Scientist: The target is glutathione peroxidase from Nitrobacteraceae, possibly just one domain: MSDELPDRLSTDPRSPYYDAKLLERDIGIRFKGVEKTNVEEYCVSEGWVRMSVGSAKDRHGNPVTMKFSGPVEPYFKS

The starting design is an antibody Fv, with heavy (HC) and light (LC) chains each numbered sequentially: VH: EVQLQESGTELVKPGASVKISCKASGYNITDDPMHWVKQRPEQGLEWIGYIYPKSREIKYNEKFKVKATLTADQSSSTAYMQLNSLTSEDSAVYFCKREDLFDPEYDYWGQGTTLTVSS VL: DIELTQSPSSLSASLGGKVTITCKASQDVGIFLGWYQHKPGKGPRLLIHYSSYSVPGIPSRFRGSGSGRDYSFSISNLEGGDIATYYCLQTAYSDTFGGGTKLEIK

Folding the sequences together gives this model.
């Protein structure tokens, strides 16, 4: 089985891009060259990250997130 | 691709009822709230309510609480809005709209259903 | 019930110019305010969500700002394709649309 990071990965269990086994690995995200710790989802080929806004929640109780465009580099931490 | 296909143009008499449909494709309608919006050319947009099938939650604008009834059928992937006791004030274009909870910047609308209430 | 007071109700401006539309909420709606463009014969199009976040693919000349109860939306470098009616929408509670602003360009 290949042990590579996918083009798109989400931490939201409701997402089709969620992968619980892969998320047990220690994964880092650089966005525009800066490491980010609040990334909920990324897509390398489309060039974006989705980041949470603190602890804010919408009227349905879901976390508030925002999508930002730019170069994305996911990696396994050593 | 997400698509919302509404029922076609409706011509009805005052006092009747009508049921407008919104058939969803490209996603599971239980995952996201489905909204309904009334549009009249000179009165703008008015929110009617939403149905969220996953939580079984239905919310209405108080103005429409008696006028409209929202339902959904998961097996046919179709949301419905019934409008009762029709008057000329109900003549409008009615849109269904998907609230995408995972990608909220993507906002998907039906093509609109034109309702004409004519004596 | 939350009221949104949108001003002005109509605008006329020149190509290449800039316009600003305001929206005042009767209650604190936080970041939960969006801006829509609506052209005849089409469904509304979301331009700005969460007060200031541009929807992907929307030109940067569309901008939103504000929080709490007071919100602004601006369009710079106006083009003929910007002729439309613009609406604010609050989503903090039940949804409420503003009254709309018809934009004409000369």
């Amino acid at each position: 089985m290949s042990d590579e990071l996918p083009d798109r990965l989400s931490t939201d269990p409701r997402s089709p891009y969620y992968d619980a086994k892969l998320l047990e690995r220690d994964i880092g995200i650089r966005f525009k060259g800066v490491e980010k710790t609040n990334v909920e989802e990324y897509c390398v080929s489309e060039g974006w990250v989705r980041m949470s806004v603190g602890s804010a929640k919408d009227r349905h109780g879901n976390p508030v997130t925002m999508k930002f465009s730019g170069p994305v580099e996911p990696y396994f931490k050593s | 691709e997400v698509q919302l296909q509404e029922s076609g143009t409706e011509l009805v008499k005052p006092g009747a009822s009508v049921k407008i449909s919104c058939k969803a494709s490209g996603y599971n309608i239980t995952d996201d709230p489905m909204h309904w919006v009334k549009q009249r050319p000179e009165q703008g947009l008015e929110w009617i309510g939403y149905i969220y099938p996953k939580s079984r939650e239905i919310k209405y604008n108080e103005k429409f609480k008696v006028k409209a009834t929202l339902t959904a059928d998961q097996s046919s992937s179709t949301a419905y809005m019934q409008l009762n006791s029709l008057t000329s004030e109900d003549s409008a274009v009615y849109f269904c709209k998907r609230e995408d909870l995972f990608d909220p910047e993507y906002d998907y609308w039906g093509q609109g259903t034109t309702l004409t209430v004519s004596s | 019930d939350i009221e949104l007071t949108q001003s002005p109700s109509s605008l006329s401006a020149s190509l290449g110019g800039k316009v600003t539309i305001t929206c005042k909420a009767s209650q604190d709606v936080g970041i939960f305010l969006g801006w829509y463009q609506h052209k005849p014969g089409k469904g509304p199009r979301l331009l700005i969500h969460y007060s200031s976040y541009s929807v992907p693919g929307i030109p940067s000349r569309f901008r939103g700002s504000g929080s709490g109860r007071d919100y602004s939306f601006s369009i710079s470098n106006l083009e003929g394709g910007d002729i439309a009616t613009y609406y604010c929408l609050q989503t903090a509670y039940s949804d409420t649309f503003g009254g709309g602003t018809k934009l004409e360009i000369k």

How does it sit?

Colleague: Every structure and outcome here is computed, and none is measured. The Fv covers a largely basic surface of strands and loops. HC E99 and LC D95 form salt bridges with target R59, while HC P33, Y50 and L101 surround target H60. HC D103 and E105 pair with target R50, and LC F32, Y50 and Y53 spread over target V64 and M66.

Scientist: The first trial is HC E99R with LC Y93H. E99 pairs with target R59 and hydrogen-bonds to H60, while Y93's backbone bonds to R59.

Colleague: It ranks far lower than the start, with no reliable placement. Arginine probably turns attraction to R59 into repulsion, though the histidine may contribute.

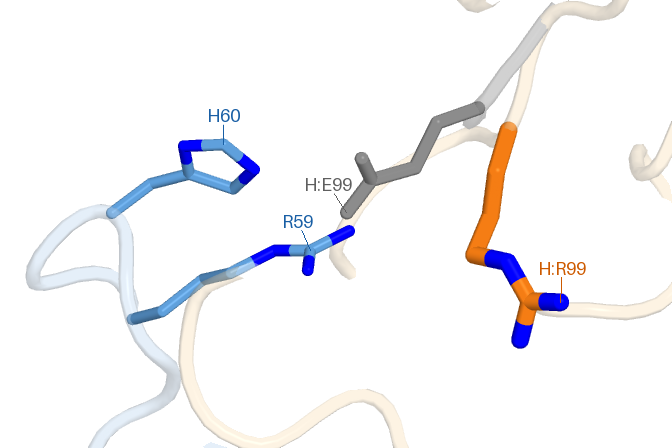
HC E99R laid onto the earlier pose beside target R59 and H60, with the old side chain gray, the new orange and target residues blue. These views use one predicted model apiece and draw its polar contacts as dashes; a bond that most other predictions lack is treated as absent in the text.

Scientist: What about HC E105S with LC F32Y? E105 bridges to target R50 and K67, and F32 rests against target D58 and V64.

Colleague: The pair is expected to reduce affinity, and its position is uncertain. Serine gives up a charge and tyrosine adds a hydroxyl; either could be responsible.

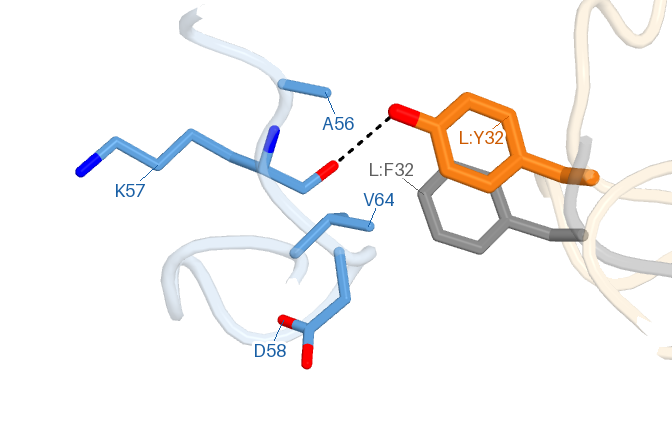
LC F32Y with target A56, K57, D58 and V64.

Scientist: Next is LC Y53H. The tyrosine lies against target M66 and K67 and hydrogen-bonds to K67's backbone.

Colleague: This ranks higher and becomes the running best. Histidine keeps the backbone bond and M66 contact, and meets target F68, so the smaller ring may fit better. HC E105 trades its K67 salt bridge for a backbone bond, and HC Y106 settles against that lysine.

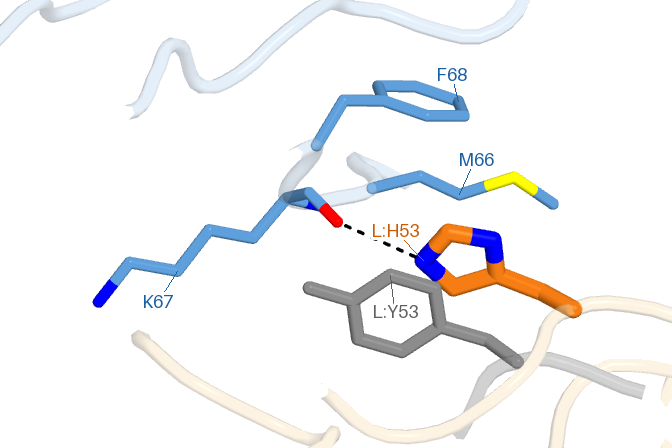
LC Y53H with target M66, K67 and F68.

Scientist: And LC F32R/T91D? F32 covers target D58 and V64, while T91 only grazes target R59.

Colleague: Predicted affinity falls sharply, and no dependable pose emerges. Although both new charges look complementary to their neighbours, they may poorly replace an aromatic face against valine.

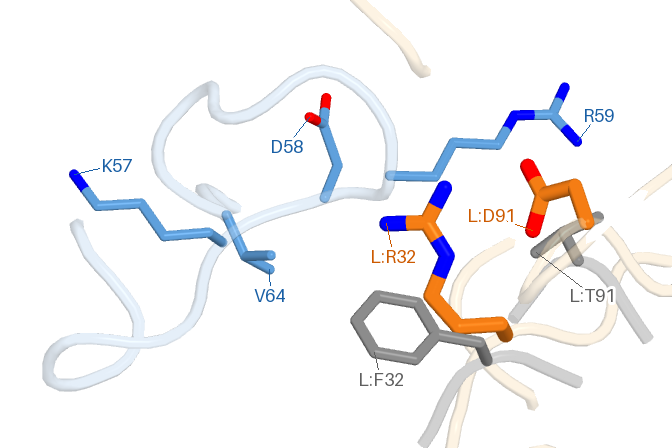
LC F32R/T91D with target K57, D58, R59 and V64.

Scientist: Take HC D103E with LC T91Y. D103 has a salt bridge to target R50, and T91 has that faint R59 contact.

Colleague: Together they are expected to enhance affinity, and both carry forward. E103 lies along R50 and bridges to both R50 and K67, while Y91 still just brushes R59. HC E105 loses its backbone bond to K67, and HC Y106 its packing there. Glutamate's extra reach plausibly helps, but neither substitution is tested alone.

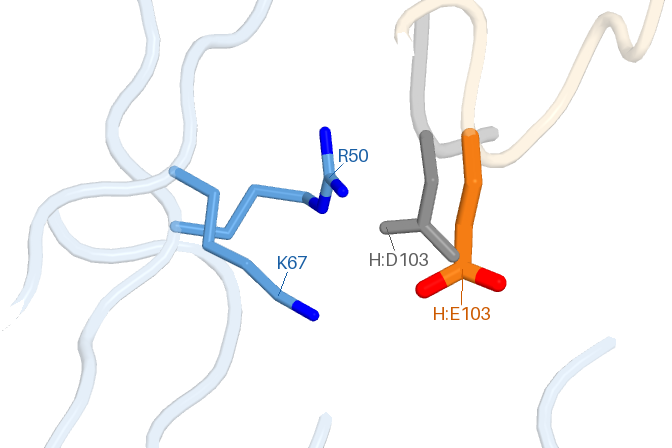
HC D103E with target R50 and K67.

Scientist: How about LC Y50A/A92Y? Y50 sits on target V64 and M66, and A92 is at the fringe of target R59.

Colleague: That ranks below the running best. A50 retains only M66, Y92 adds little, and HC E103 switches a salt bridge from target R50 to R8. Uncovering hydrophobic V64 is a likely cost.

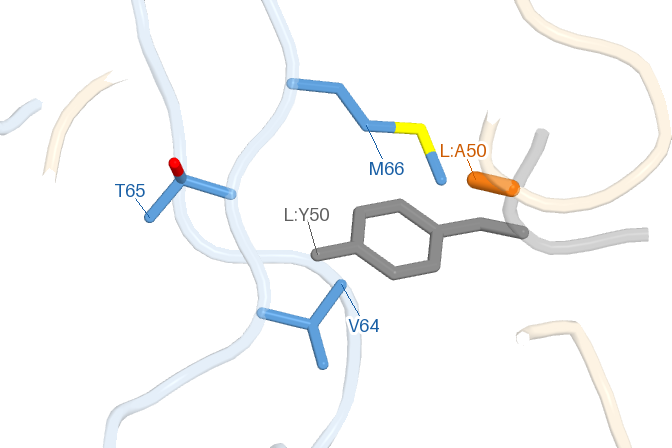
LC Y50A with target V64, T65 and M66.

Scientist: Then LC A92K alone, at that same marginal contact with target R59?

Colleague: The ranking is about level, so alanine stays. Lysine also hardly reaches R59, which may be why its charge matters little.

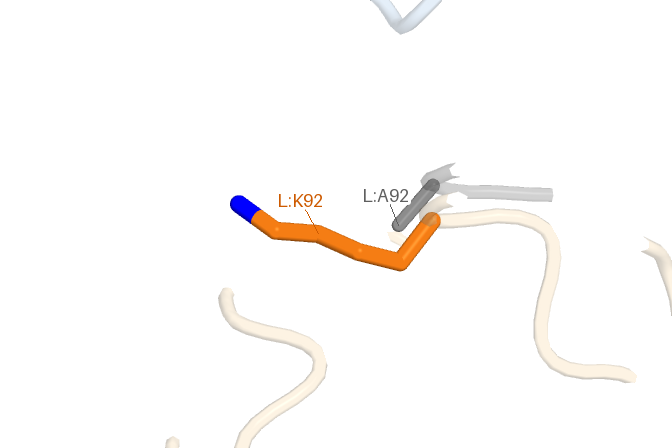
LC A92K, with no target residue near enough to draw.

Scientist: HC P53L replaces a proline with no consistent target contact. What happens?

Colleague: Expected affinity is essentially unchanged, and proline stays. Leucine finds no lasting contact either, suggesting this position lies outside the interface.

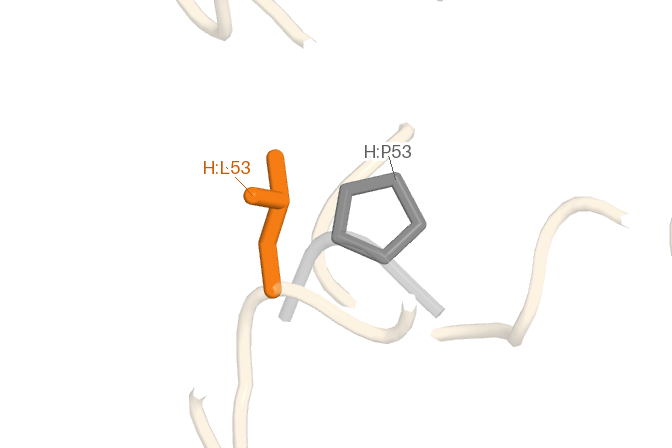
HC P53L, with no target residue near enough to draw.

Scientist: Now LC H53Y/Y93S. H53 touches target M66 and F68 and bonds to K67's backbone; Y93 bonds to target R59 through its own backbone.

Colleague: It ranks about the same and is not kept. Both backbone bonds survive, but F68 contact goes. Around target R14, HC D31 gains contact and D32 a salt bridge, while HC R98 brings a like charge close. These shifts may cancel, so histidine's earlier advantage may depend on context.

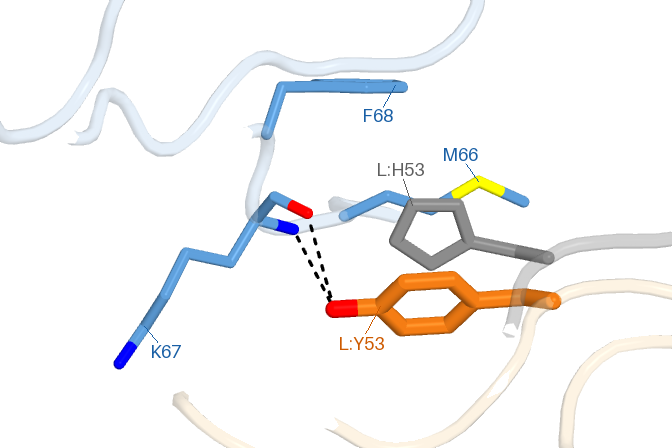
LC H53Y with target M66, K67 and F68.

Scientist: What of HC Y52W/E103L? Y52 skims target H60, and E103 bridges to target R50 and K67.

Colleague: Affinity is expected to drop. W52 meets H60 more fully and L103 still lies against R50, but the salt bridges at 103 disappear. Their loss probably outweighs the added packing.

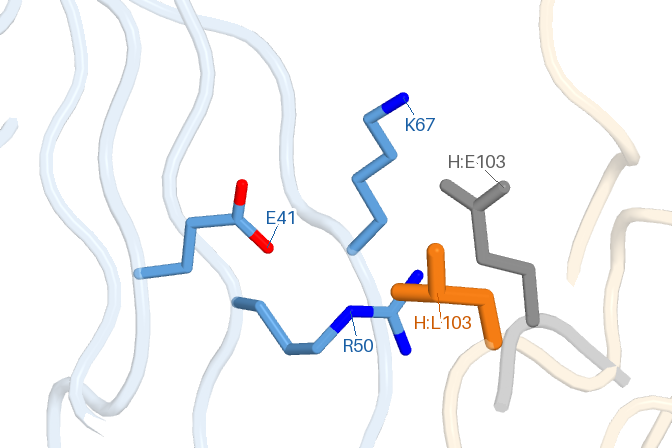
HC E103L with target E41, R50 and K67.

Scientist: Consider HC F102V with LC Y91E. F102 leans on target D12, and Y91 scarcely meets target R59.

Colleague: The ranking hardly moves, so the running best stands. V102 only brushes target D12, R14, R50 and T65, E91 forms no salt bridge, and LC H53 loses target F68. The contacts don't explain why this costs so little.

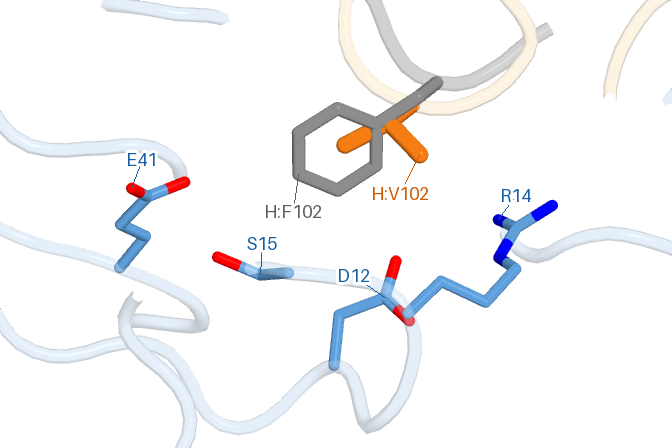
HC F102V with target D12, R14, S15 and E41.

Scientist: Next, HC E99Y with LC P56E. E99 holds target R59 and H60, while P56 grazes target K67.

Colleague: A large reduction in affinity is predicted, with no trustworthy pose. Tyrosine is bulky and cannot supply the charge for R59, a likely cause, though P56E isn't excluded.

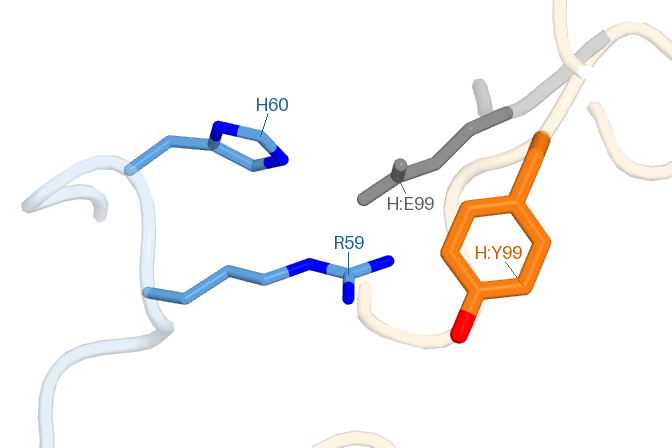
HC E99Y laid onto the earlier pose beside target R59 and H60.

Scientist: And HC P33L with LC F32H? P33 now only skims target H60, while F32 lies over target D58 and V64.

Colleague: This ranks much lower. L33 presses against H60, but HC E99 loses its hydrogen bond there. H32 swaps its packing for a bond to target K57's backbone, and HC E103 gains a bridge to target R8. The new contacts apparently fail to compensate for those lost.

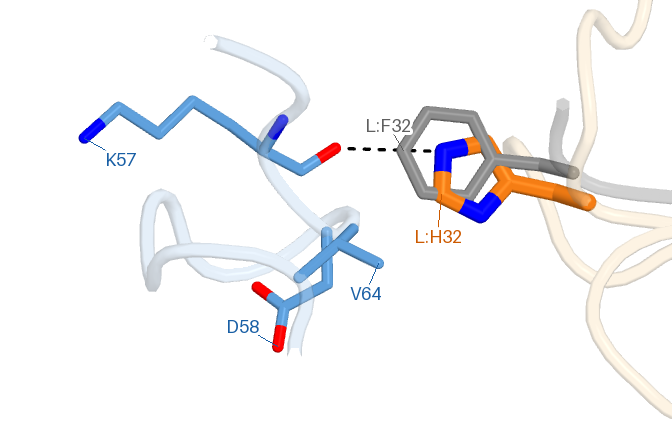
LC F32H with target K57, D58 and V64.

Scientist: What about HC F102L with LC Y93T? F102 contacts target D12, and Y93 has its backbone bond to target R59.

Colleague: The pair is expected to enhance affinity and becomes the running best. L102 nestles against both D12 and R14, and T93 preserves the backbone bond, which needs no particular side chain. Leucine may fit this loop better, although the credit can't be divided.

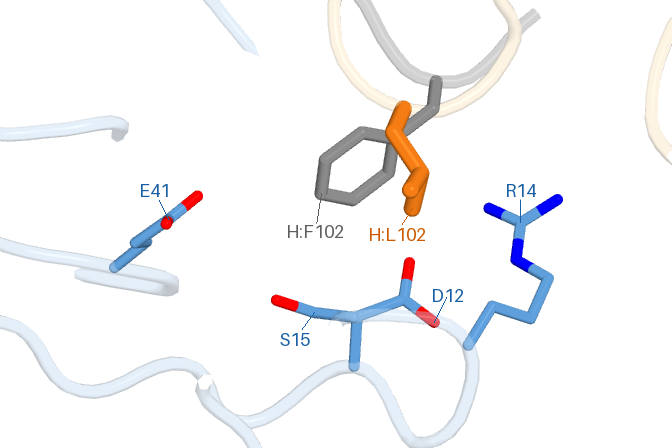
HC F102L with target D12, R14, S15 and E41.

Scientist: Then HC Y50W/E99L? Y50 flanks target H60, and E99 engages both H60 and R59.

Colleague: It ranks far below the running best and cannot be placed with confidence. Tryptophan may crowd H60, but arginine, tyrosine and leucine at 99 all accompany large predicted losses. That points to the glutamate, though each comes with another substitution.

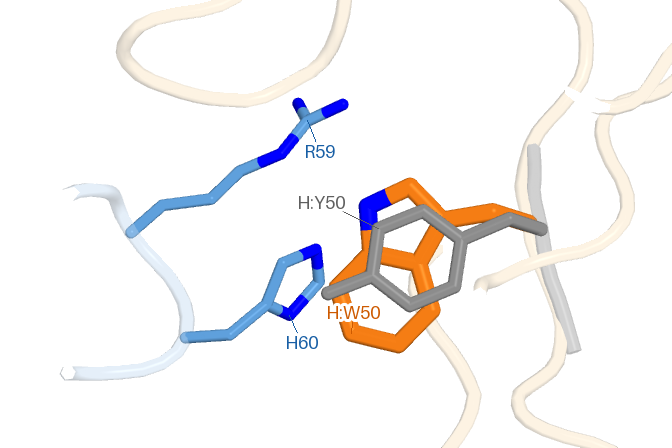
HC Y50W laid onto the earlier pose beside target R59 and H60.

Scientist: How does HC L101H/E105Q fare? L101 rests on target H60, and E105 pairs with target R50.

Colleague: Expected affinity is greatly reduced. H101 leaves H60 and only brushes target R14 and N62, while Q105 loses the bridge and grazes K67. HC P33 and Y52 close on H60, but HC L102 loses target D12 and HC E99 nears the like-charged target D58. Removing both a hydrophobic contact and a charge pair seems to unsettle the loop.

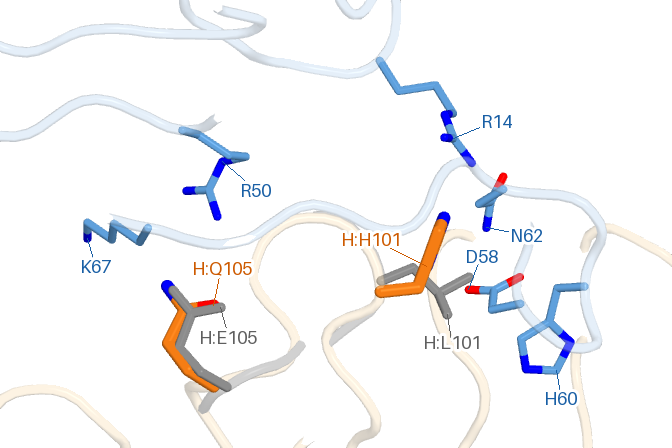
HC L101H/E105Q with target R14, R50, D58, H60, N62 and K67.

Scientist: Which design is best overall?

Colleague: The one carrying HC F102L/D103E and LC Y53H/T91Y/Y93T. It ranks far higher than the start, with moderate confidence in its predicted interface: VH: EVQLQESGTELVKPGASVKISCKASGYNITDDPMHWVKQRPEQGLEWIGYIYPKSREIKYNEKFKVKATLTADQSSSTAYMQLNSLTSEDSAVYFCKREDLLEPEYDYWGQGTTLTVSS VL: DIELTQSPSSLSASLGGKVTITCKASQDVGIFLGWYQHKPGKGPRLLIHYSSHSVPGIPSRFRGSGSGRDYSFSISNLEGGDIATYYCLQYATSDTFGGGTKLEIK

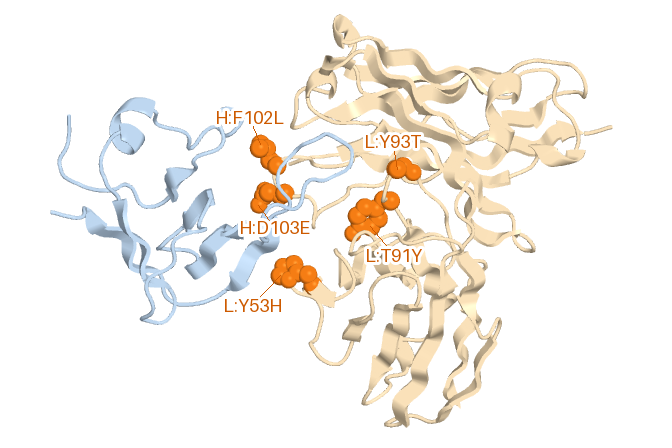
The final complex, with the target pale blue, the binder pale orange and side chains differing from the start as orange spheres.

Scientist: So what does this target want from a binder?

Colleague: The predictions favor acidic side chains facing its basic residues: HC E99 and LC D95 at R59, HC E103 at R50 and K67, and HC E105 at R50. They also favor nonpolar or aromatic cover, with HC Y50 and L101 around H60, HC L102 against D12 and R14, and LC F32 and Y50 over V64. LC H53 contacts M66 and F68 and bonds to K67's backbone, while HC Y106 also hydrogen-bonds to K67.

LC 91 to 93 and HC 53 appear more tolerant. Since most substitutions come in pairs, individual preferences remain inferences. Still, the predictions argue against removing the HC acids, making LC F32 or HC L101 more polar, or shrinking LC Y50.